# Fitting a helical minibinder to the loops of an FHA domain

How does a helical bundle grip a surface made mostly of loops? This site, on an FHA domain-containing protein from Pseudonocardiaceae, mixes arginines, acidic side chains, exposed backbone and a tyrosine, so a binder must reconcile charge, hydrogen bonding and packing.

Target: MICAVCGHGNPAGAATCQICGNPLVVAARQETTQAPAVLTCPSCGATVPDPANLVCVECLTTLGAPPGGPSVAFTGWRVALPNPGSVLLGRDPEQSPSAGHLAPHDNVSRRHATVGVEPDGSMWVRDEYSANGTFVNDVPVPAGRTVPVSAGDRVRLASDVEAVVEP

Starting binder, 75 residues: SRLEELRRLQEEMVKAVELVDKYRDLLQEKGPDDENFENWVKYNAEFRRLFREYPRVAPPGEGEEFLRAIWRDYN

This is the structural model for those sequences.
């Protein structure tokens, strides 16, 4: 049976997809109602009641889809990535623009990881020999090594600080 | 004595952090190197061993300020 979400071929009689966990047995004819997507301000997280608004009514940040370039989005804050270029993530305020947000996280290293964008738009993350590790989608990045990332990937610093890569 | 053992462990942890920093800085500045990487691994392991040992020697409730501070320095 082919999973409708991921396309994986599953054994006959399987109740859930082996790859993504999607149910393969259709329940009795229950309609699913999909609510419209709720828009939120990318800067402050406030609900945006009208998608035509040019600015957030709470923080006055410009809204909509202006080309802002790639970024790394943490809970409640984000780091714009130079395009091309790189940004250090860590607690050291001399080297990391995000140090203020990371300062309370004792498990995050002073120089933890670098996120970069190449001239061709490809993105990557490098672990900077962090004490507690850097993870991409829960897979450890070997110490000092660089791995590719794409929009939607999760980058986690240590056990407790996670961001999503954004285009 | 217990006090002398605690002082010795603190000094060893400080030295271990300095060595972790040394080899991390070398790896970051000069790139991959087997000897520098082996030392970085060694002194990370030494620090963590000492960090686990310290509370076993310290009286209950003592040394926590030191452990929190040295943990931040280690990172």
């Amino acid at each position: 049976m082919i999973c409708a979400v991921c396309g994986h071929g599953n054994p006959a009689g399987a109740a859930t997809c082996q790859i993504c966990g999607n149910p393969l047995v259709v329940a009795a004819r229950q309609e699913t109602t999909q609510a419209p997507a709720v828009l939120t301000c990318p800067s402050c997280g406030a609900t945006v009641p009208d998608p035509a608004n040019l600015v957030c009514v709470e923080c006055l940040t410009t809204l909509g889809a202006p080309p802002g370039g790639p970024s790394v989005a943490f809970t409640g804050w984000r780091v714009a990535l130079p395009n091309p270029g790189s940004v250090l993530l860590g607690r050291d305020p001399e080297q990391s623009p995000s140090a203020g947000h990371l300062a309370p996280h004792d498990n995050v290293s002073r120089r933890h990881a670098t996120v970069g964008v190449e001239p061709d738009g490809s993105m990557w993350v490098r672990d900077e020999y962090s004490a507690n590790g850097t993870f991409v989608n829960d897979v450890p990045v070997p110490a000092g090594r660089t791995v590719p990332v794409s929009a939607g990937d999760r980058v986690r610093l240590a056990s407790d600080v996670e961001a999503v890569v954004e285009p | 004595s217990r006090l002398e053992e605690l002082r010795r462990l603190q000094e060893e942890m400080v030295k271990a952090v300095e060595l972790v920093d040394k080899y991390r800085d070398l790896l970051q500045e000069k790139g991959p190197d087997d000897e520098n990487f082996e030392n970085w691994v060694k002194y990370n392991a030494e620090f963590r061993r000492l960090f686990r040992e310290y509370p076993r020697v310290a009286p209950p409730g003592e040394g926590e300020e030191f452990l929190r501070a040295i943990w931040r320095d280690y990172n």

All structures and binding outcomes here are computed, and none has been measured. Each variant mutates the incumbent, the best binder so far, and is compared with it.

## 1. W40R/R48S/R72Y

Is W40R/R48S/R72Y predicted to be a poorer binder than the starting design? Yes, far poorer. Originally, W40 packs against target Y129 and A143, R48 hydrogen-bonds to target A131 and N132, and R72 forms a salt bridge with target D106. The variant has no reliable placement, and no single mutation can be blamed.

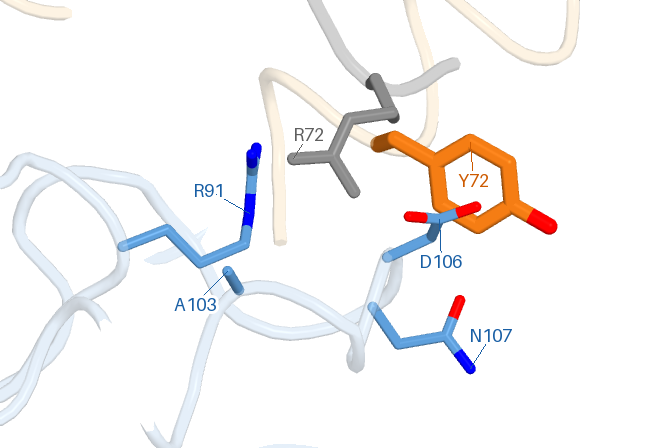
R72Y overlaid on the earlier pose near target R91 and D106, with the old side chain gray, the new one orange and target residues blue. Each close-up shows one of several predicted models, with close polar atoms joined by dashes; the description keeps to bonds found in a majority of the models.

## 2. D21E/R72Y/D73P/N75K

Is it correct to say that D21E/R72Y/D73P/N75K outperforms the incumbent? No, it is predicted to underperform. The binder docks differently: positions 21, 72 and 73 lose their hold, including D21's salt bridge to target R110. K75 merely grazes target I19, C20 and G21, whereas N75 bonded to target D106, R110 and N132.

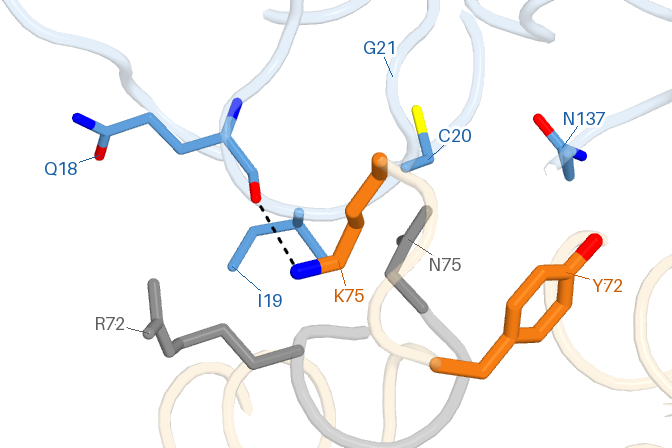
N75K and R72Y near target I19, C20 and G21, with the old binder overlaid on the new pose.

## 3. L27E

Is L27E a predicted improvement or regression? A regression. This helix 1 position still packs against target Y129 and adds a hydrogen bond to it, but binder W71 and R72 each lose one. Partly burying a carboxylate may cost more than the new bond repays.

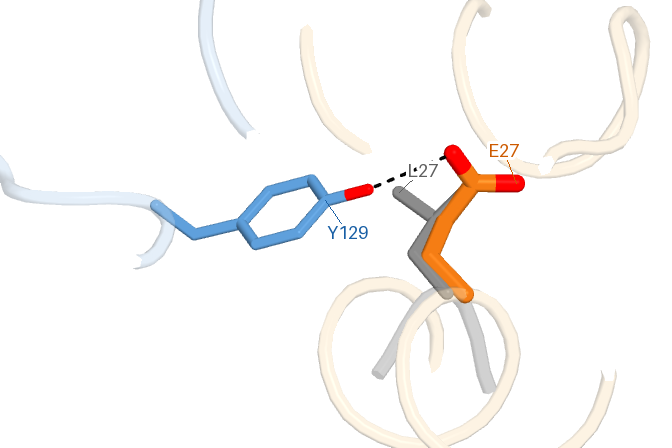
L27E beside target Y129, with the old binder overlaid on the new pose.

## 4. Q28H

Does Q28H do anything to predicted binding? Yes, it strengthens it, and this variant becomes the incumbent. Histidine gives up glutamine's hydrogen bond to target R111 but still packs there and still bonds to the target's E128 backbone. Its flat ring also meets target Y129, plausibly explaining the gain.

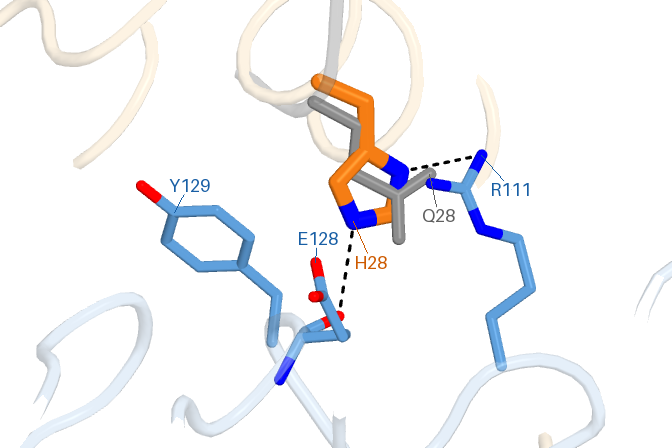
Q28H among target R111, E128 and Y129, with the old binder overlaid on the new pose.

## 5. D21N

Is D21N expected to bind more poorly than the incumbent? Yes, much more poorly. The salt bridge from helix 1 to target R110 becomes a neutral hydrogen bond, and binder F37 and W71 each lose a contact. The lost charge may matter in this particular background.

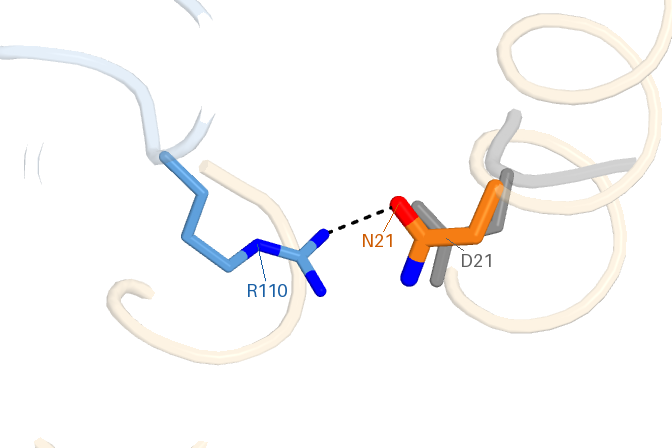
D21N beside target R110.

## 6. L27F/N75Y

Does L27F/N75Y outperform the incumbent? No, it is predicted to fall far short. No dependable pose emerges. Bulky rings could crowd either L27's place against target Y129 or N75's hydrogen-bonded niche, but the effects cannot be separated.

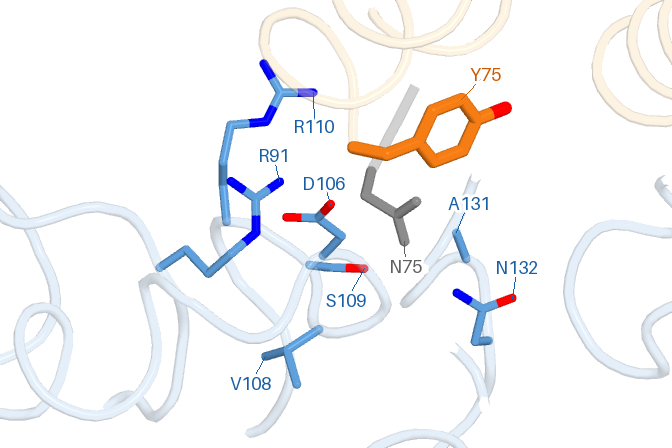
N75Y overlaid on the earlier pose near target D106, R110 and N132.

## 7. R68W

For modelled binding, is R68W a step forward or back? A step back. This helix 3 position moves from target I19 to target D106, while binder E64 and W71 lose packing on the target's cysteine-rich N-terminal segment. The new contact apparently fails to compensate.

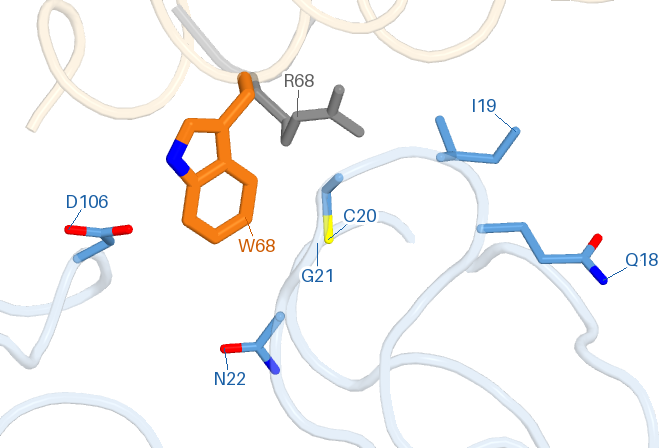
R68W near target I19 and D106.

## 8. L27N/W40M/R48L/P55A

Does L27N/W40M/R48L/P55A affect predicted binding at all? Yes, it weakens it greatly. The complex cannot be modelled with confidence. L27 and W40 had packed against target Y129, and P55 against target H8, while leucine cannot reproduce R48's side-chain hydrogen bonds. Any of these changes could contribute.

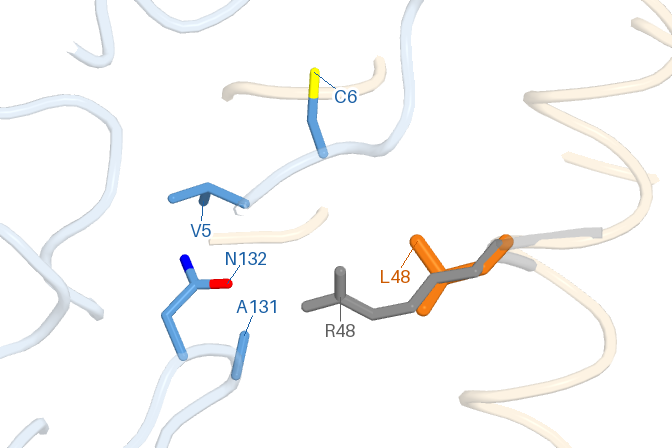
R48L overlaid on the earlier pose near target V5, A131 and N132.

## 9. D21P/F37L

Is D21P/F37L a poorer binder in the model? Yes, by a wide margin. Proline abandons the salt bridge to target R110 and may distort helix 1. On helix 2, leucine only brushes target Y129, where phenylalanine covered both it and A143.

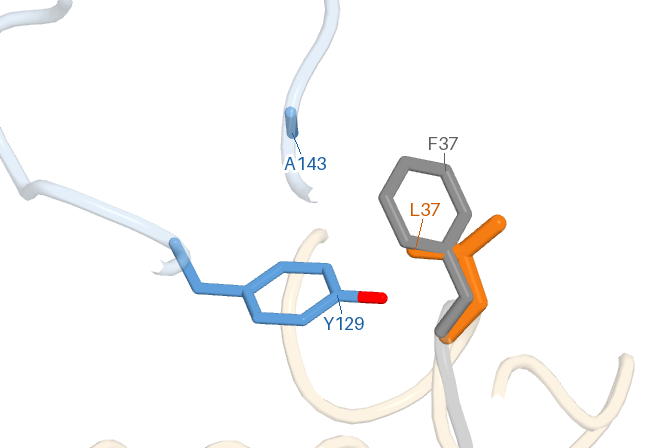
F37L beside target Y129 and A143.

## 10. F37Y/N75S

Is it fair to say that F37Y/N75S beats the incumbent? Yes, it is predicted to bind better and takes over. Y37 packs only against target A143. S75 keeps bonds to the target's D106 and R110 backbone and trades target N132 for R91. Binder R24, L27 and H28 gain hydrogen bonds to target Y129 or E128, so helix 1 may sit better.

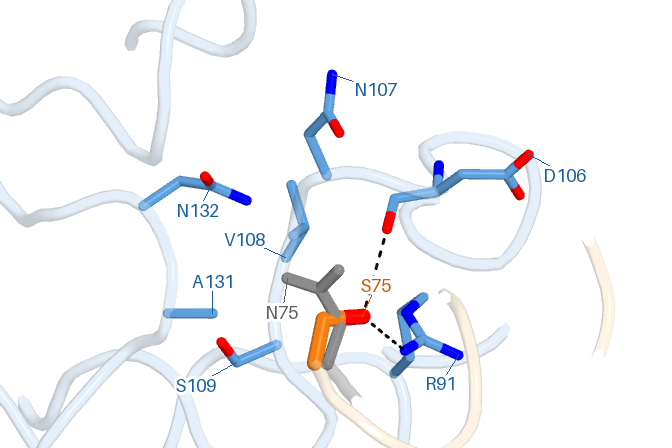
N75S among target R91, D106 and N132.

## 11. E12K

Is E12K a computed improvement or regression? Neither; it performs on par, and the incumbent stays. Neither side chain at this helix 1 position keeps contact with the target, which probably explains why reversing the charge matters little.

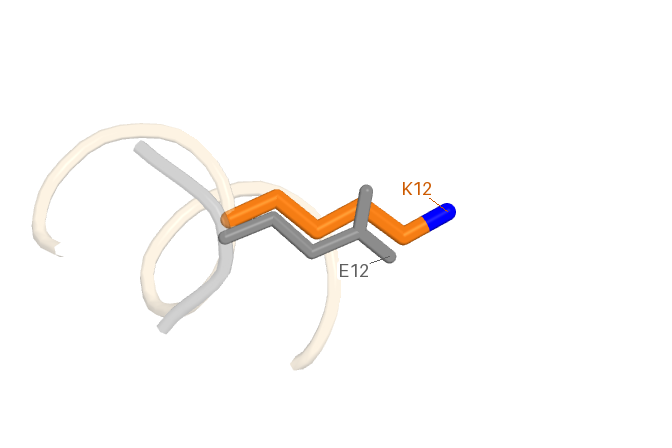
E12K, with no target residue close enough to draw.

## 12. D21N/N44S/S75N

Does D21N/N44S/S75N change predicted binding? Yes, it strengthens it, and all three mutations carry forward. N21 hydrogen-bonds to target R110, and position 44 remains out of contact. The restored N75 nestles along target D106 through R110 and bonds to target S109 and N132. D21N alone was very costly, so its effect seems to depend on context; the contacts do not settle why.

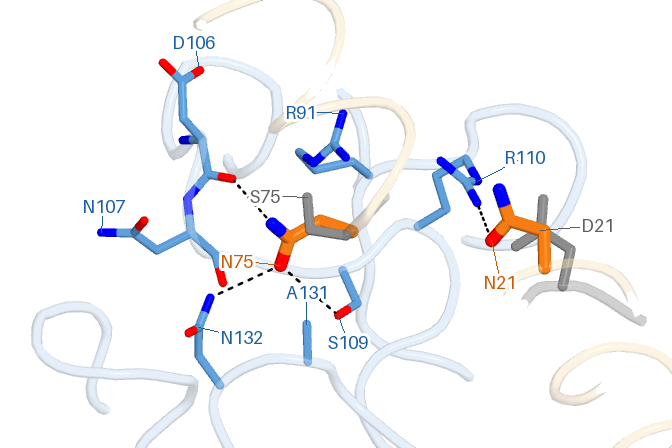
S75N and D21N near target D106, S109, R110 and N132.

## 13. R24K

Is R24K predicted to be a poorer binder? Yes. Lysine still packs against target Y129, bonds to its backbone and avoids arginine's close approach to the like-charged target R110. However, binder N75 loses contacts with target V108 and S109. Arginine's broad, flat tip may seat the binder better.

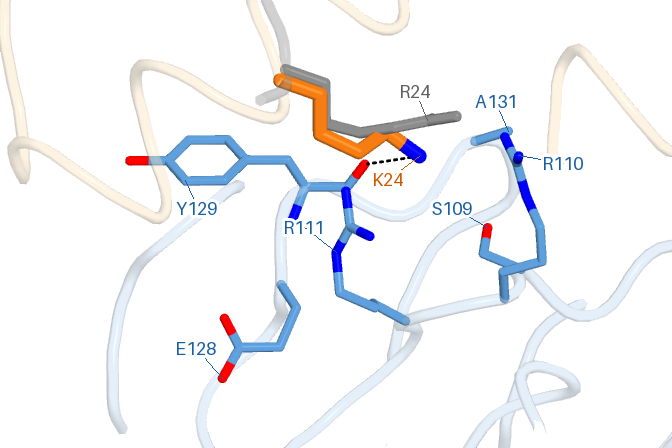
R24K near target R110 and Y129.

## 14. L27N/R48E/R72Q

Can L27N/R48E/R72Q be said to outperform the incumbent? No, its predicted binding is far weaker. N27 still meets target Y129, but E48 loses the bonds to target A131 and N132. Q72 bonds to target R91 yet forfeits the salt bridge to target D106. Removing both arginines is a plausible cause, though neither is tested alone.

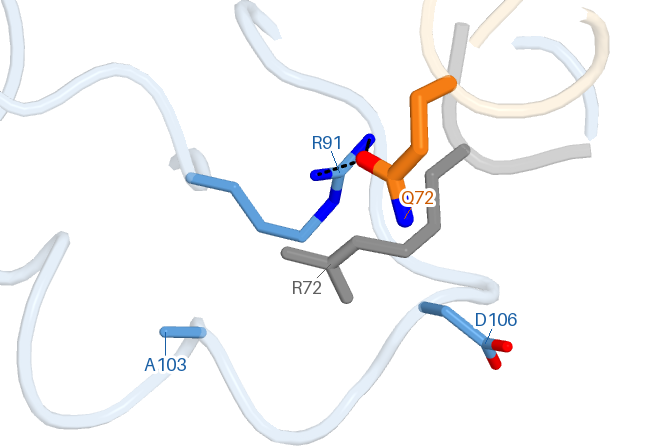
R72Q near target R91, A103 and D106.

## 15. D34E/Y37F/V41Q/Y74F

Is D34E/Y37F/V41Q/Y74F an expected improvement or regression? An improvement, making it the incumbent. F37 covers target A143 as well as Y129, and F74 keeps tyrosine's packing on target A131. Positions 34 and 41 make no lasting contact. Nonpolar rings may suit the two alanines, but the four mutations share the credit.

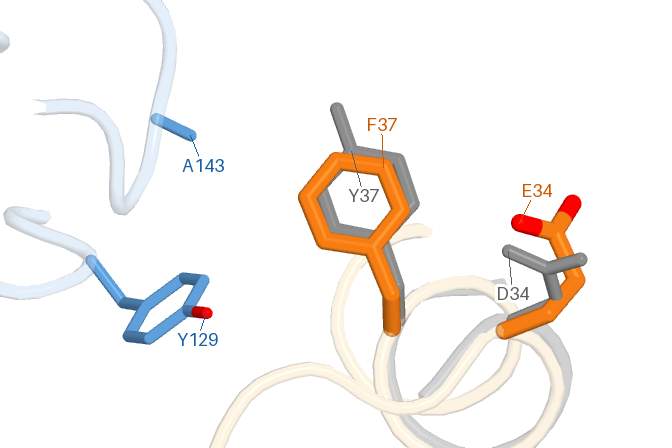
Y37F and D34E, with target Y129 and A143.

## What this target wants

Variant 15 is the overall best, with a confidently modelled interface and far better predicted binding than the start. Its net changes are D21N/Q28H/D34E/V41Q/N44S/Y74F.

Final binder: SRLEELRRLQEEMVKAVELVNKYRDLLHEKGPDEENFENWQKYSAEFRRLFREYPRVAPPGEGEEFLRAIWRDFN

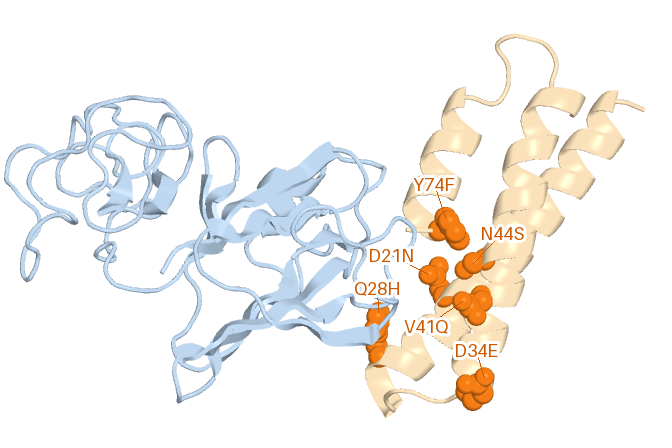
The final complex, with the target pale blue, the binder pale orange and side chains that differ from the start as orange spheres.

The predictions favor surrounding target Y129 with binder R24, a nonpolar L27, and rings at 28, 37 and 40. They favor arginine at 48 for target A131 and N132, and at 68 and 72 for target D106. At the binder's C-terminal end, W71 and F74 supply packing, while a compact, polar residue at 75, asparagine in the best design, hydrogen-bonds along the target loop. Position 21 pairs with target R110 through aspartate or, in some backgrounds only, asparagine.

The predictions disfavor glutamate at 27, lysine at 24 and tryptophan at 68. On weaker evidence from combined mutations, they also argue against replacing W40, R48 or R72, placing proline at 21 or 73, losing the ring at 37, or putting a long or bulky side chain at 75.